The surface this nanobody covers on its target, a bacterial aspartate ammonia-lyase, centres on an exposed helix and the loops around it, where a hydrophobic patch lies among charged side chains.

Target sequence: MPKAISRNKTARGNSAQFFVAGELCRRGHSAVVTLGNTPNTDILCSNEEGTRFVHVQVKTYVPGNRTVTVGIKAEKDFGKNFIWVLAGIPAADSNQPFEYYIVPSALVAENVAESHRLWLADAERLQKSRKDSTVRVIHIPPSTSYNGWSIDAFKNRWDLIDALLANPV

Starting binder sequence: QVQLQESGGGLVQAGGSLRLSCAASGNTSSIKSMGWYRQAPGKEREFVAAIDTYDGTYYADSVKGRFTISRDNAKNTVYLQMNSLKPEDTAVYYCASPILNYWGQGTQVTVSS

Predicted complex (target, then binder):
Amino acid sequence: MPKAISRNKTARGNSAQFFVAGELCRRGHSAVVTLGNTPNTDILCSNEEGTRFVHVQVKTYVPGNRTVTVGIKAEKDFGKNFIWVLAGIPAADSNQPFEYYIVPSALVAENVAESHRLWLADAERLQKSRKDSTVRVIHIPPSTSYNGWSIDAFKNRWDLIDALLANPV
Amino acid sequence: QVQLQESGGGLVQAGGSLRLSCAASGNTSSIKSMGWYRQAPGKEREFVAAIDTYDGTYYADSVKGRFTISRDNAKNTVYLQMNSLKPEDTAVYYCASPILNYWGQGTQVTVSS
């Protein structure tokens, strides 16, 4: 029997990066997918003039998942010009639509850290043992974080990247 | 500990405007971003607007173009300017600091047709 459609994590991640870079180019920007050895940057995006830049980190999930893993580095605010794109890439044989959430680093940093802190504090209140770790997640709508935060307002917000690349007037 | 106090709610006719204020007091040096949320009777609390530490602003689709969030750091106060109000905007409005999981007591906004 031929192998079922593969759940290859590398291929799905590459797919997400190419689709995200493709959308940034379609919007009139210059987007370069890095070679995979550039820390914290999957895509470097610039305006047409090459005078403004946005660093993009892509994290991939399957539509229907409650969370996407982002790691402890997500608690760091990498600055105004650093954007997380959370890409829901369906299996090739799925009817589910692609999903994209465009979330600024500052909001990711503080909400991921607070959600993890509350998660640990809840274990203490419930007298459960939970080991602190480097795992951090973002909840995918309709799921919400422990502090009630939702990324639903950031769905398809490519305009946030457009605004950062716009020349000041 | 941080205390958040909303003000500026009230009754207004459709098409009107209100400005909400959220004053933060106490140990406010750790506050980075602030947001507004609302809850209509019988509904879940929903996000309205947020302002981050870089003065980046974010809005729910239902209020974009009508509402404006702003901040006065000298006063530790965040504002929500609400224009072109609709009956669907009727709710209790809460300000919040997500990093501290603090919520204000809420201010009622009622928009009559």

Residues are numbered sequentially along each chain, not by an antibody scheme. All structures and binding changes here come from computation, not laboratory measurement.

At the start, the binder's CDR2 sets Y58 on the hydrophobic patch, D52 against target L107 and Y54 beside target D77. Binder S33 in CDR1 and I99 in CDR3 meet target E110. In the framework, F47 rests on target A153, and K64 lies near the similarly charged target R157. Each candidate adds mutations to the reference, the best binder so far.

## Candidate 1: N101Q

Is N101Q predicted to enhance binding to the target?

Prediction: Yes, it enhances binding. In CDR3, N101 only grazes target E114, and the longer amide of Q101 grazes E114 and R117. The benefit may be indirect, since binder K32 now rests on target E110 and binder L100 on target N147. This candidate becomes the reference.

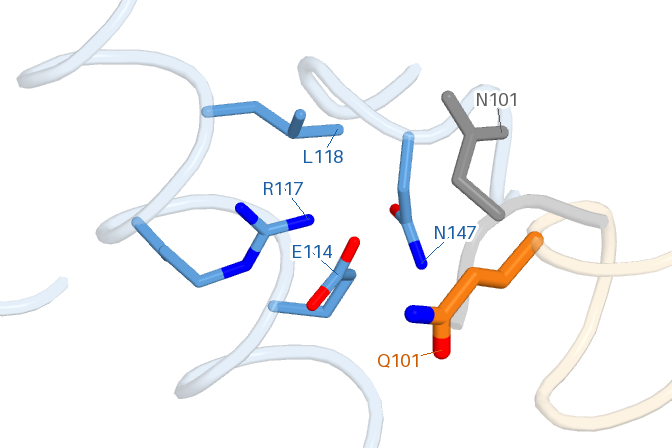
N101Q near target E114, R117, L118 and N147, with the old side chain gray, the new one orange and target residues blue. These views use one predicted model apiece and draw its polar contacts as dashes; the text goes by what most predictions agree on, which may be fewer bonds.

## Candidate 2: Y54L

Is Y54L expected to compromise binding?

Prediction: Yes, severely. In CDR2, Y54 hydrogen-bonds to target D77 and lies against D77, G79, K80 and A106. With leucine, the binder cannot be placed reliably. This partly polar site probably prefers a flat ring that can hydrogen-bond. Y54 stays.

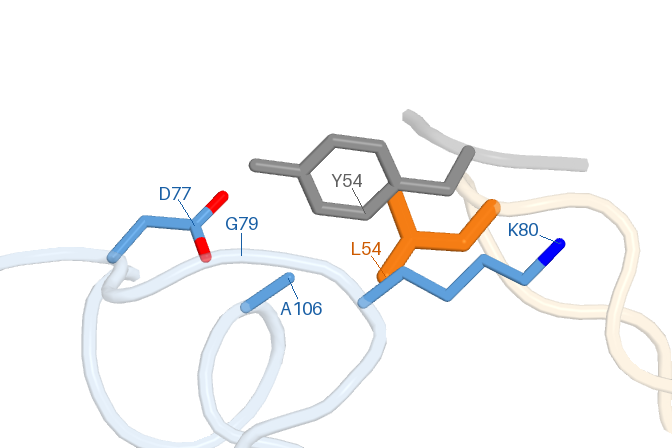
Y54L beside target D77, G79, K80 and A106.

## Candidate 3: L100Q

Does L100Q give better predicted affinity than the reference has?

Prediction: No, about equal affinity. L100 in CDR3 leans on target N147 and G148, whereas glutamine finds no lasting partner. That packing apparently contributes little, and the reference is unchanged.

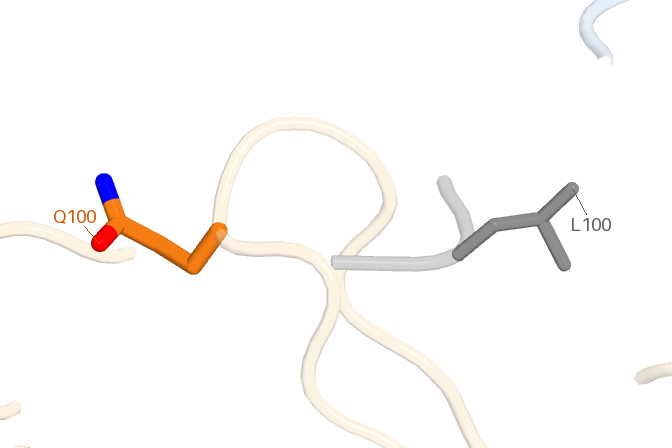
L100Q, with the old binder laid onto the new pose and no target residue near enough to draw.

## Candidate 4: S33Y and I99D

Do S33Y and I99D enhance modelled binding?

Prediction: No, they greatly reduce it. Binder S33 hydrogen-bonds to target E110, while I99 has no stable contact in this reference. The variant has no dependable pose. Tyrosine may crowd the helix, or aspartate may repel E110, but the effects cannot be separated. Neither is kept.

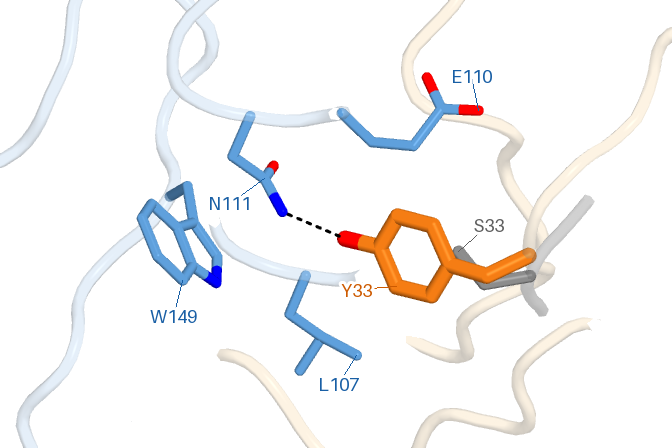
S33Y near target L107, E110, N111 and W149.

## Candidate 5: Y58P, Y59L and L100F

Would you expect Y58P, Y59L and L100F to compromise binding?

Prediction: Yes, badly. Binder Y58 covers target P104, L107, F154 and L160, its neighbour Y59 brushes target R157, and binder L100 meets target N147 and G148. No convincing complex remains after mutation. Losing the ring over the hydrophobic patch is one plausible cause, and all three are dropped.

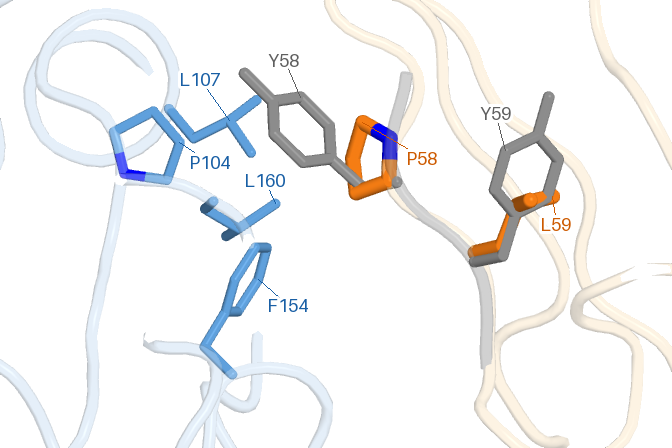
Y58P and Y59L laid onto the earlier pose, with target P104, L107, F154 and L160.

## Candidate 6: D52M

Does D52M improve on the reference's computed affinity?

Prediction: No, affinity is far poorer. D52 in CDR2 sits against target L107, and methionine leaves the binder's placement uncertain. A nonpolar side chain might seem a good partner for leucine, so this contact alone does not explain the loss. D52 stays.

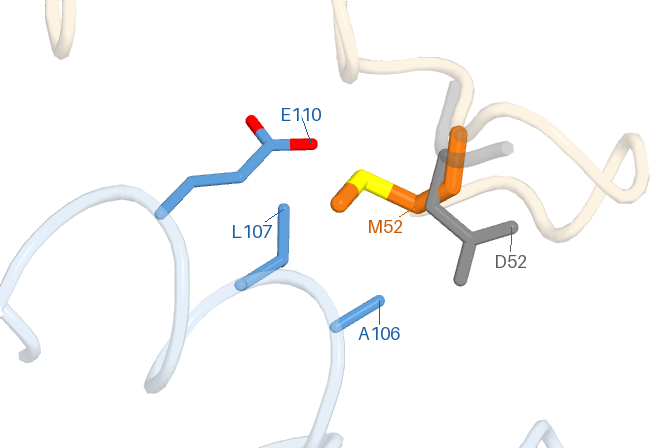
D52M laid onto the earlier pose, with target A106, L107 and E110.

## Candidate 7: S30R and D55G

Are S30R and D55G predicted to enhance binding?

Prediction: Yes, they enhance it. Neither S30 in CDR1 nor D55 in CDR2 holds a steady contact, and nor does G55. R30, however, reaches target E114 to form a salt bridge, despite the positive target R117 nearby.

Binder L100 also moves from target N147 to E114, binder Q101 packs against N147 and hydrogen-bonds to its backbone, and binder K32 loses its packing on target E110. The salt bridge may contribute, though neither mutation is tested alone. Both enter the reference.

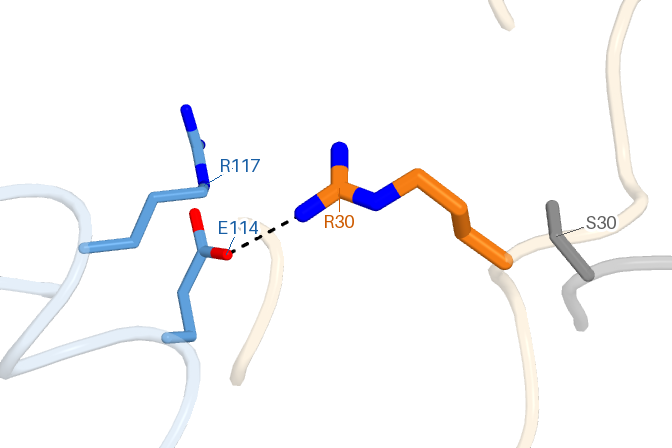
S30R beside target E114 and R117.

## Candidate 8: R30N, S33N and I99V

Do R30N, S33N and I99V compromise modelled binding?

Prediction: No, binding is about the same. Binder N30 gives up the salt bridge to target E114. The smaller V99 keeps target E110 but loses I99's contacts with N111, N147 and W149, and binder Q101 also releases N147. Meanwhile binder N33 preserves a hydrogen bond to E110, adds one to the backbone of target A106 and touches L107. Gains may offset losses, and the reference stands.

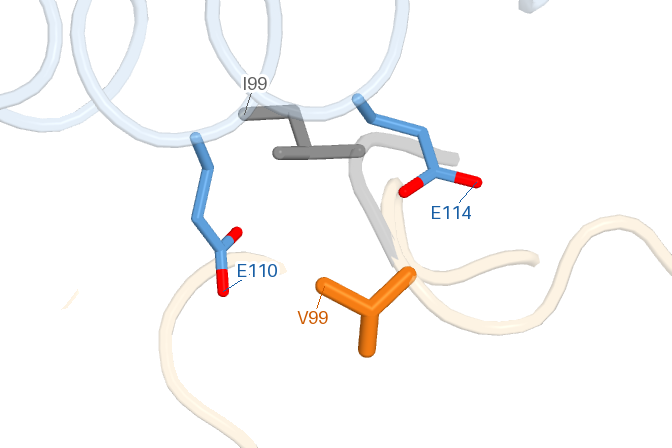
I99V near target E110 and E114, with the old binder laid onto the new pose.

## Candidate 9: R30S, T53K and Q101T

Do R30S, T53K and Q101T give better predicted affinity than the reference has?

Prediction: No, poorer affinity. In CDR2, T53 only skims target D77 and A106, whereas K53 forms a salt bridge with D77. But binder S30 loses the bridge to target E114, and T101 loses the hydrogen bond to target N147. The new charge pair seems not to compensate, and none of the three is kept.

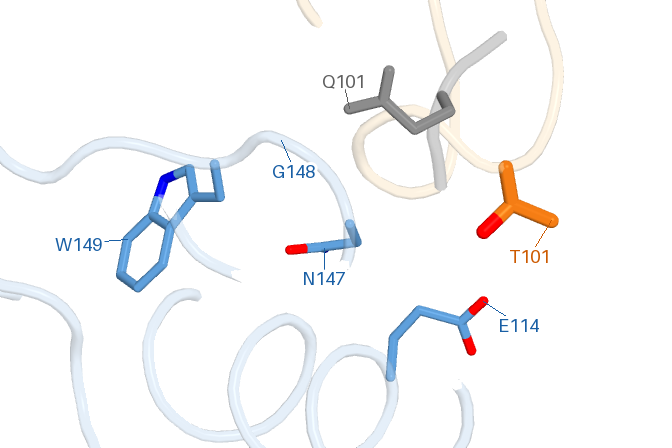
Q101T near target E114, N147, G148 and W149.

## Candidate 10: Y54L and Y59F

Are Y54L and Y59F expected to enhance binding?

Prediction: No, they sharply reduce it. Binder Y54 hydrogen-bonds to target D77, and the backbone of Y59 to target R157. The variant finds no reliable position and is set aside. Phenylalanine could keep a backbone bond, and Y54L is damaging alone, so leucine is the likelier cause.

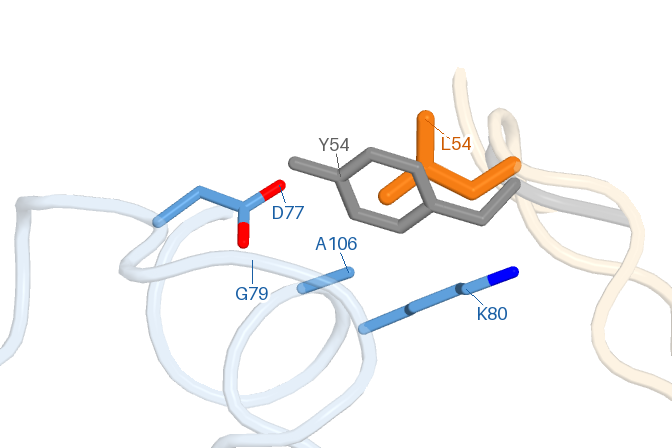
Y54L laid onto the earlier pose, with target D77, G79, K80 and A106.

## Candidate 11: Q101L

Is Q101L predicted to compromise binding?

Prediction: Yes, heavily. Binder L101 packs against target L118 and N147, but its side chain cannot reproduce glutamine's hydrogen bond to the N147 backbone. A bulky nonpolar group may be poorly suited to this polar loop edge. Q101 stays.

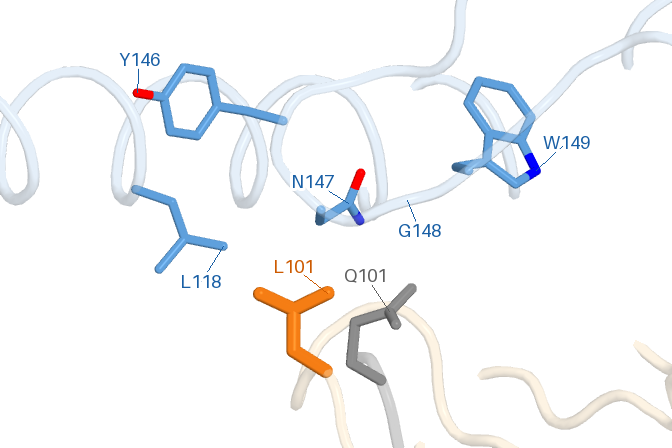
Q101L near target L118, Y146, N147, G148 and W149.

## Candidate 12: R30I and Y54S

Do R30I and Y54S raise computed affinity above that of the reference?

Prediction: No, affinity is much poorer. Isoleucine cannot form R30's salt bridge to target E114, and serine keeps a hydroxyl but lacks Y54's ring and reach toward target D77. No trustworthy pose emerges. Either loss could matter, and both mutations are discarded.

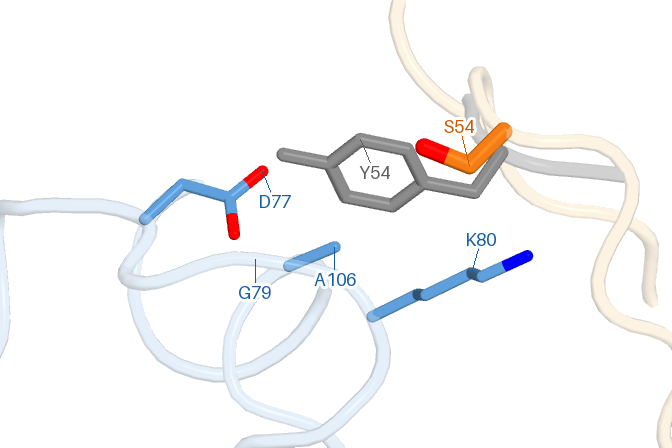
Y54S laid onto the earlier pose, with target D77, G79, K80 and A106.

## Candidate 13: Y58S and S97R

Do Y58S and S97R enhance predicted binding?

Prediction: No, they greatly reduce it. Serine is too small to cover the target's hydrophobic patch as Y58 does, while arginine adds bulk in CDR3 where S97 just brushes target E110. The variant's pose is too uncertain to apportion blame. The reference is unchanged.

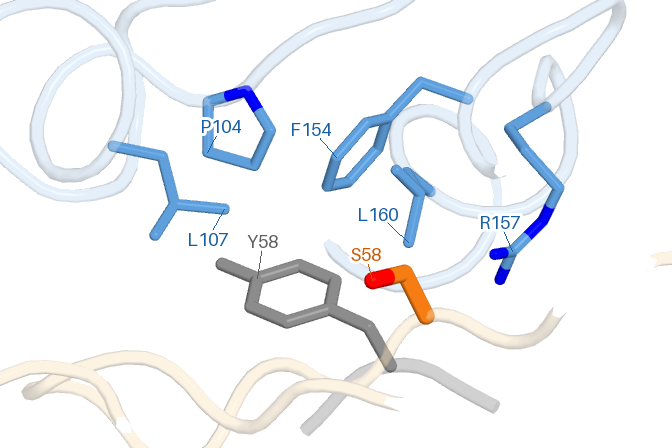
Y58S near target P104, L107, F154, R157 and L160.

## Candidate 14: R30I, Y54S and Q101N

Would you expect R30I, Y54S and Q101N to compromise binding?

Prediction: Yes, severely. The original side chains bond to target E114, D77 and N147, respectively, and the variant does not dock convincingly. Shortening the amide at binder position 101 evidently fails to rescue the pair from candidate 12. Nothing carries forward.

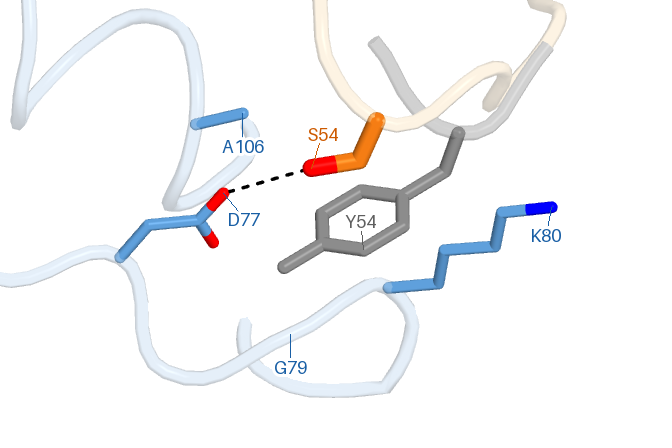
Y54S beside target D77, G79, K80 and A106.

## Candidate 15: T53R

Does T53R give better modelled affinity than the reference has?

Prediction: No, poorer affinity. Where binder T53 hardly reaches target D77 and A106, arginine packs against D77 and forms a salt bridge with it. These contacts do not explain the decline, a reminder that an added charge pair need not help. T53 stays.

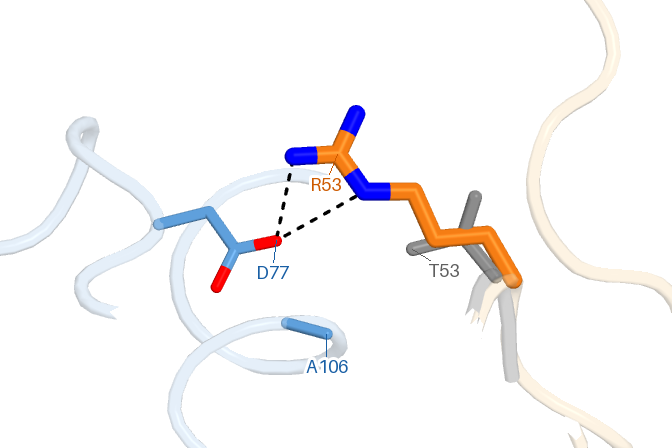
T53R beside target D77 and A106.

## Candidate 16: D52H, Y54N and I99Y

Are D52H, Y54N and I99Y predicted to enhance binding?

Prediction: No, binding falls steeply. Binder D52 lightly touches target A106 and L107, Y54 bonds to target D77, and I99 nestles among target E110, N111 and W149. The variant has no clear binding position. Crowding at 52 or 99 and the missing ring at 54 are all possible causes, and the set is dropped.

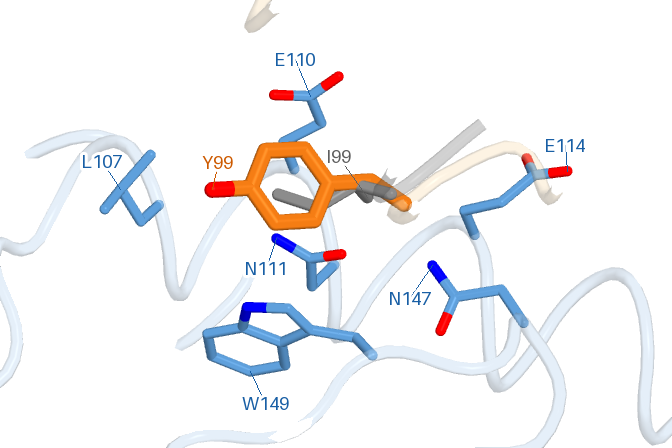
I99Y near target L107, E110, N111, E114, N147 and W149.

## Candidate 17: Y58N

Does Y58N compromise computed binding?

Prediction: Yes, drastically. Without the binder's ring over target P104, L107, F154 and L160, no reliable complex is found. This single mutation isolates position 58 and suggests that a small polar amide cannot replace broad hydrophobic packing. Y58 stays.

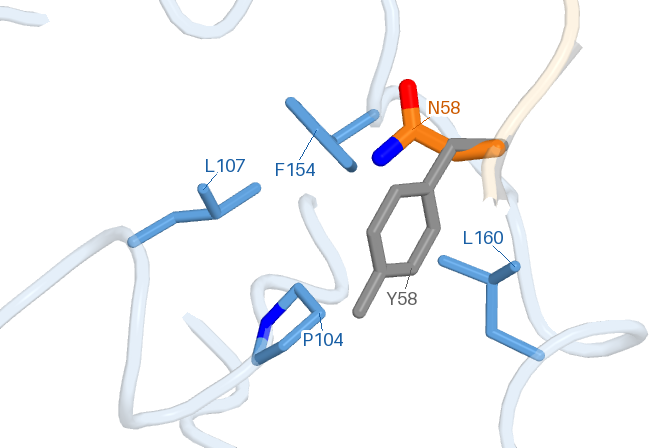
Y58N laid onto the earlier pose, with target P104, L107, F154 and L160.

## Candidate 18: T53R, Y54H and Q101G

Do T53R, Y54H and Q101G give better predicted affinity than the reference has?

Prediction: Yes, far better affinity. Binder R53 turns a glancing contact with target D77 into a salt bridge. H54, a smaller polar ring, keeps the hydrogen bond to D77 and the packing on D77 and G79, but leaves target K80 and A106. G101 gives up glutamine's hydrogen bond and only grazes target N147. Elsewhere, binder K32 gains packing and a backbone hydrogen bond with target E110, and binder D52 settles against target A106.

Since T53R alone is unfavorable, histidine may make room for arginine, or glycine may let CDR3 relax. No single mutation can take the credit, and all three are kept.

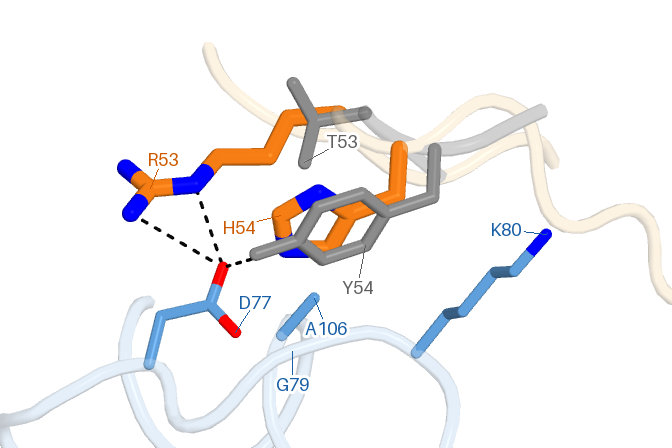
Y54H and T53R beside target D77, G79, K80 and A106.

## What the predictions favor

Candidate 18 is the best design overall, with far better predicted binding than the start. It carries S30R, T53R, Y54H, D55G and N101G.

Final binder sequence: QVQLQESGGGLVQAGGSLRLSCAASGNTSRIKSMGWYRQAPGKEREFVAAIDRHGGTYYADSVKGRFTISRDNAKNTVYLQMNSLKPEDTAVYYCASPILGYWGQGTQVTVSS

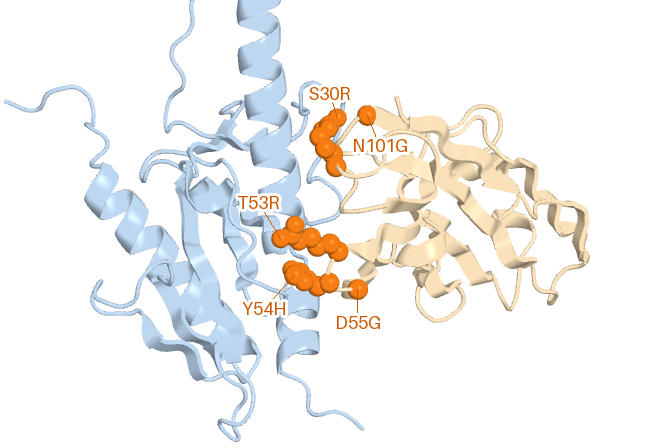
The whole final complex, with the target pale blue, the binder pale orange and side chains that differ from the start as orange spheres.

The predictions favor a binder anchored by CDR2: tyrosine at 58 over target P104, L107, F154 and L160, a hydrogen-bonding ring at 54 facing target D77, and the short aspartate at 52. Arginine at 53 is favored only in the company of H54 and G101.

Along the target helix, they favor a small polar residue at binder position 33 for target E110, and a branched hydrophobic one at 99, where isoleucine also reaches target N111 and W149. Binder R30, introduced with G55, complements target E114, although candidate 8 does about as well without that bridge. Position 100 tolerates glutamine, and 101 suits glutamine or, in the final combination, glycine.

The clearest things to avoid are a small polar residue at 58, leucine at 54 or 101, and methionine at 52. Large aromatics at 33 or 99, and serine or asparagine at 54, also look unfavorable, though they appear only alongside other mutations.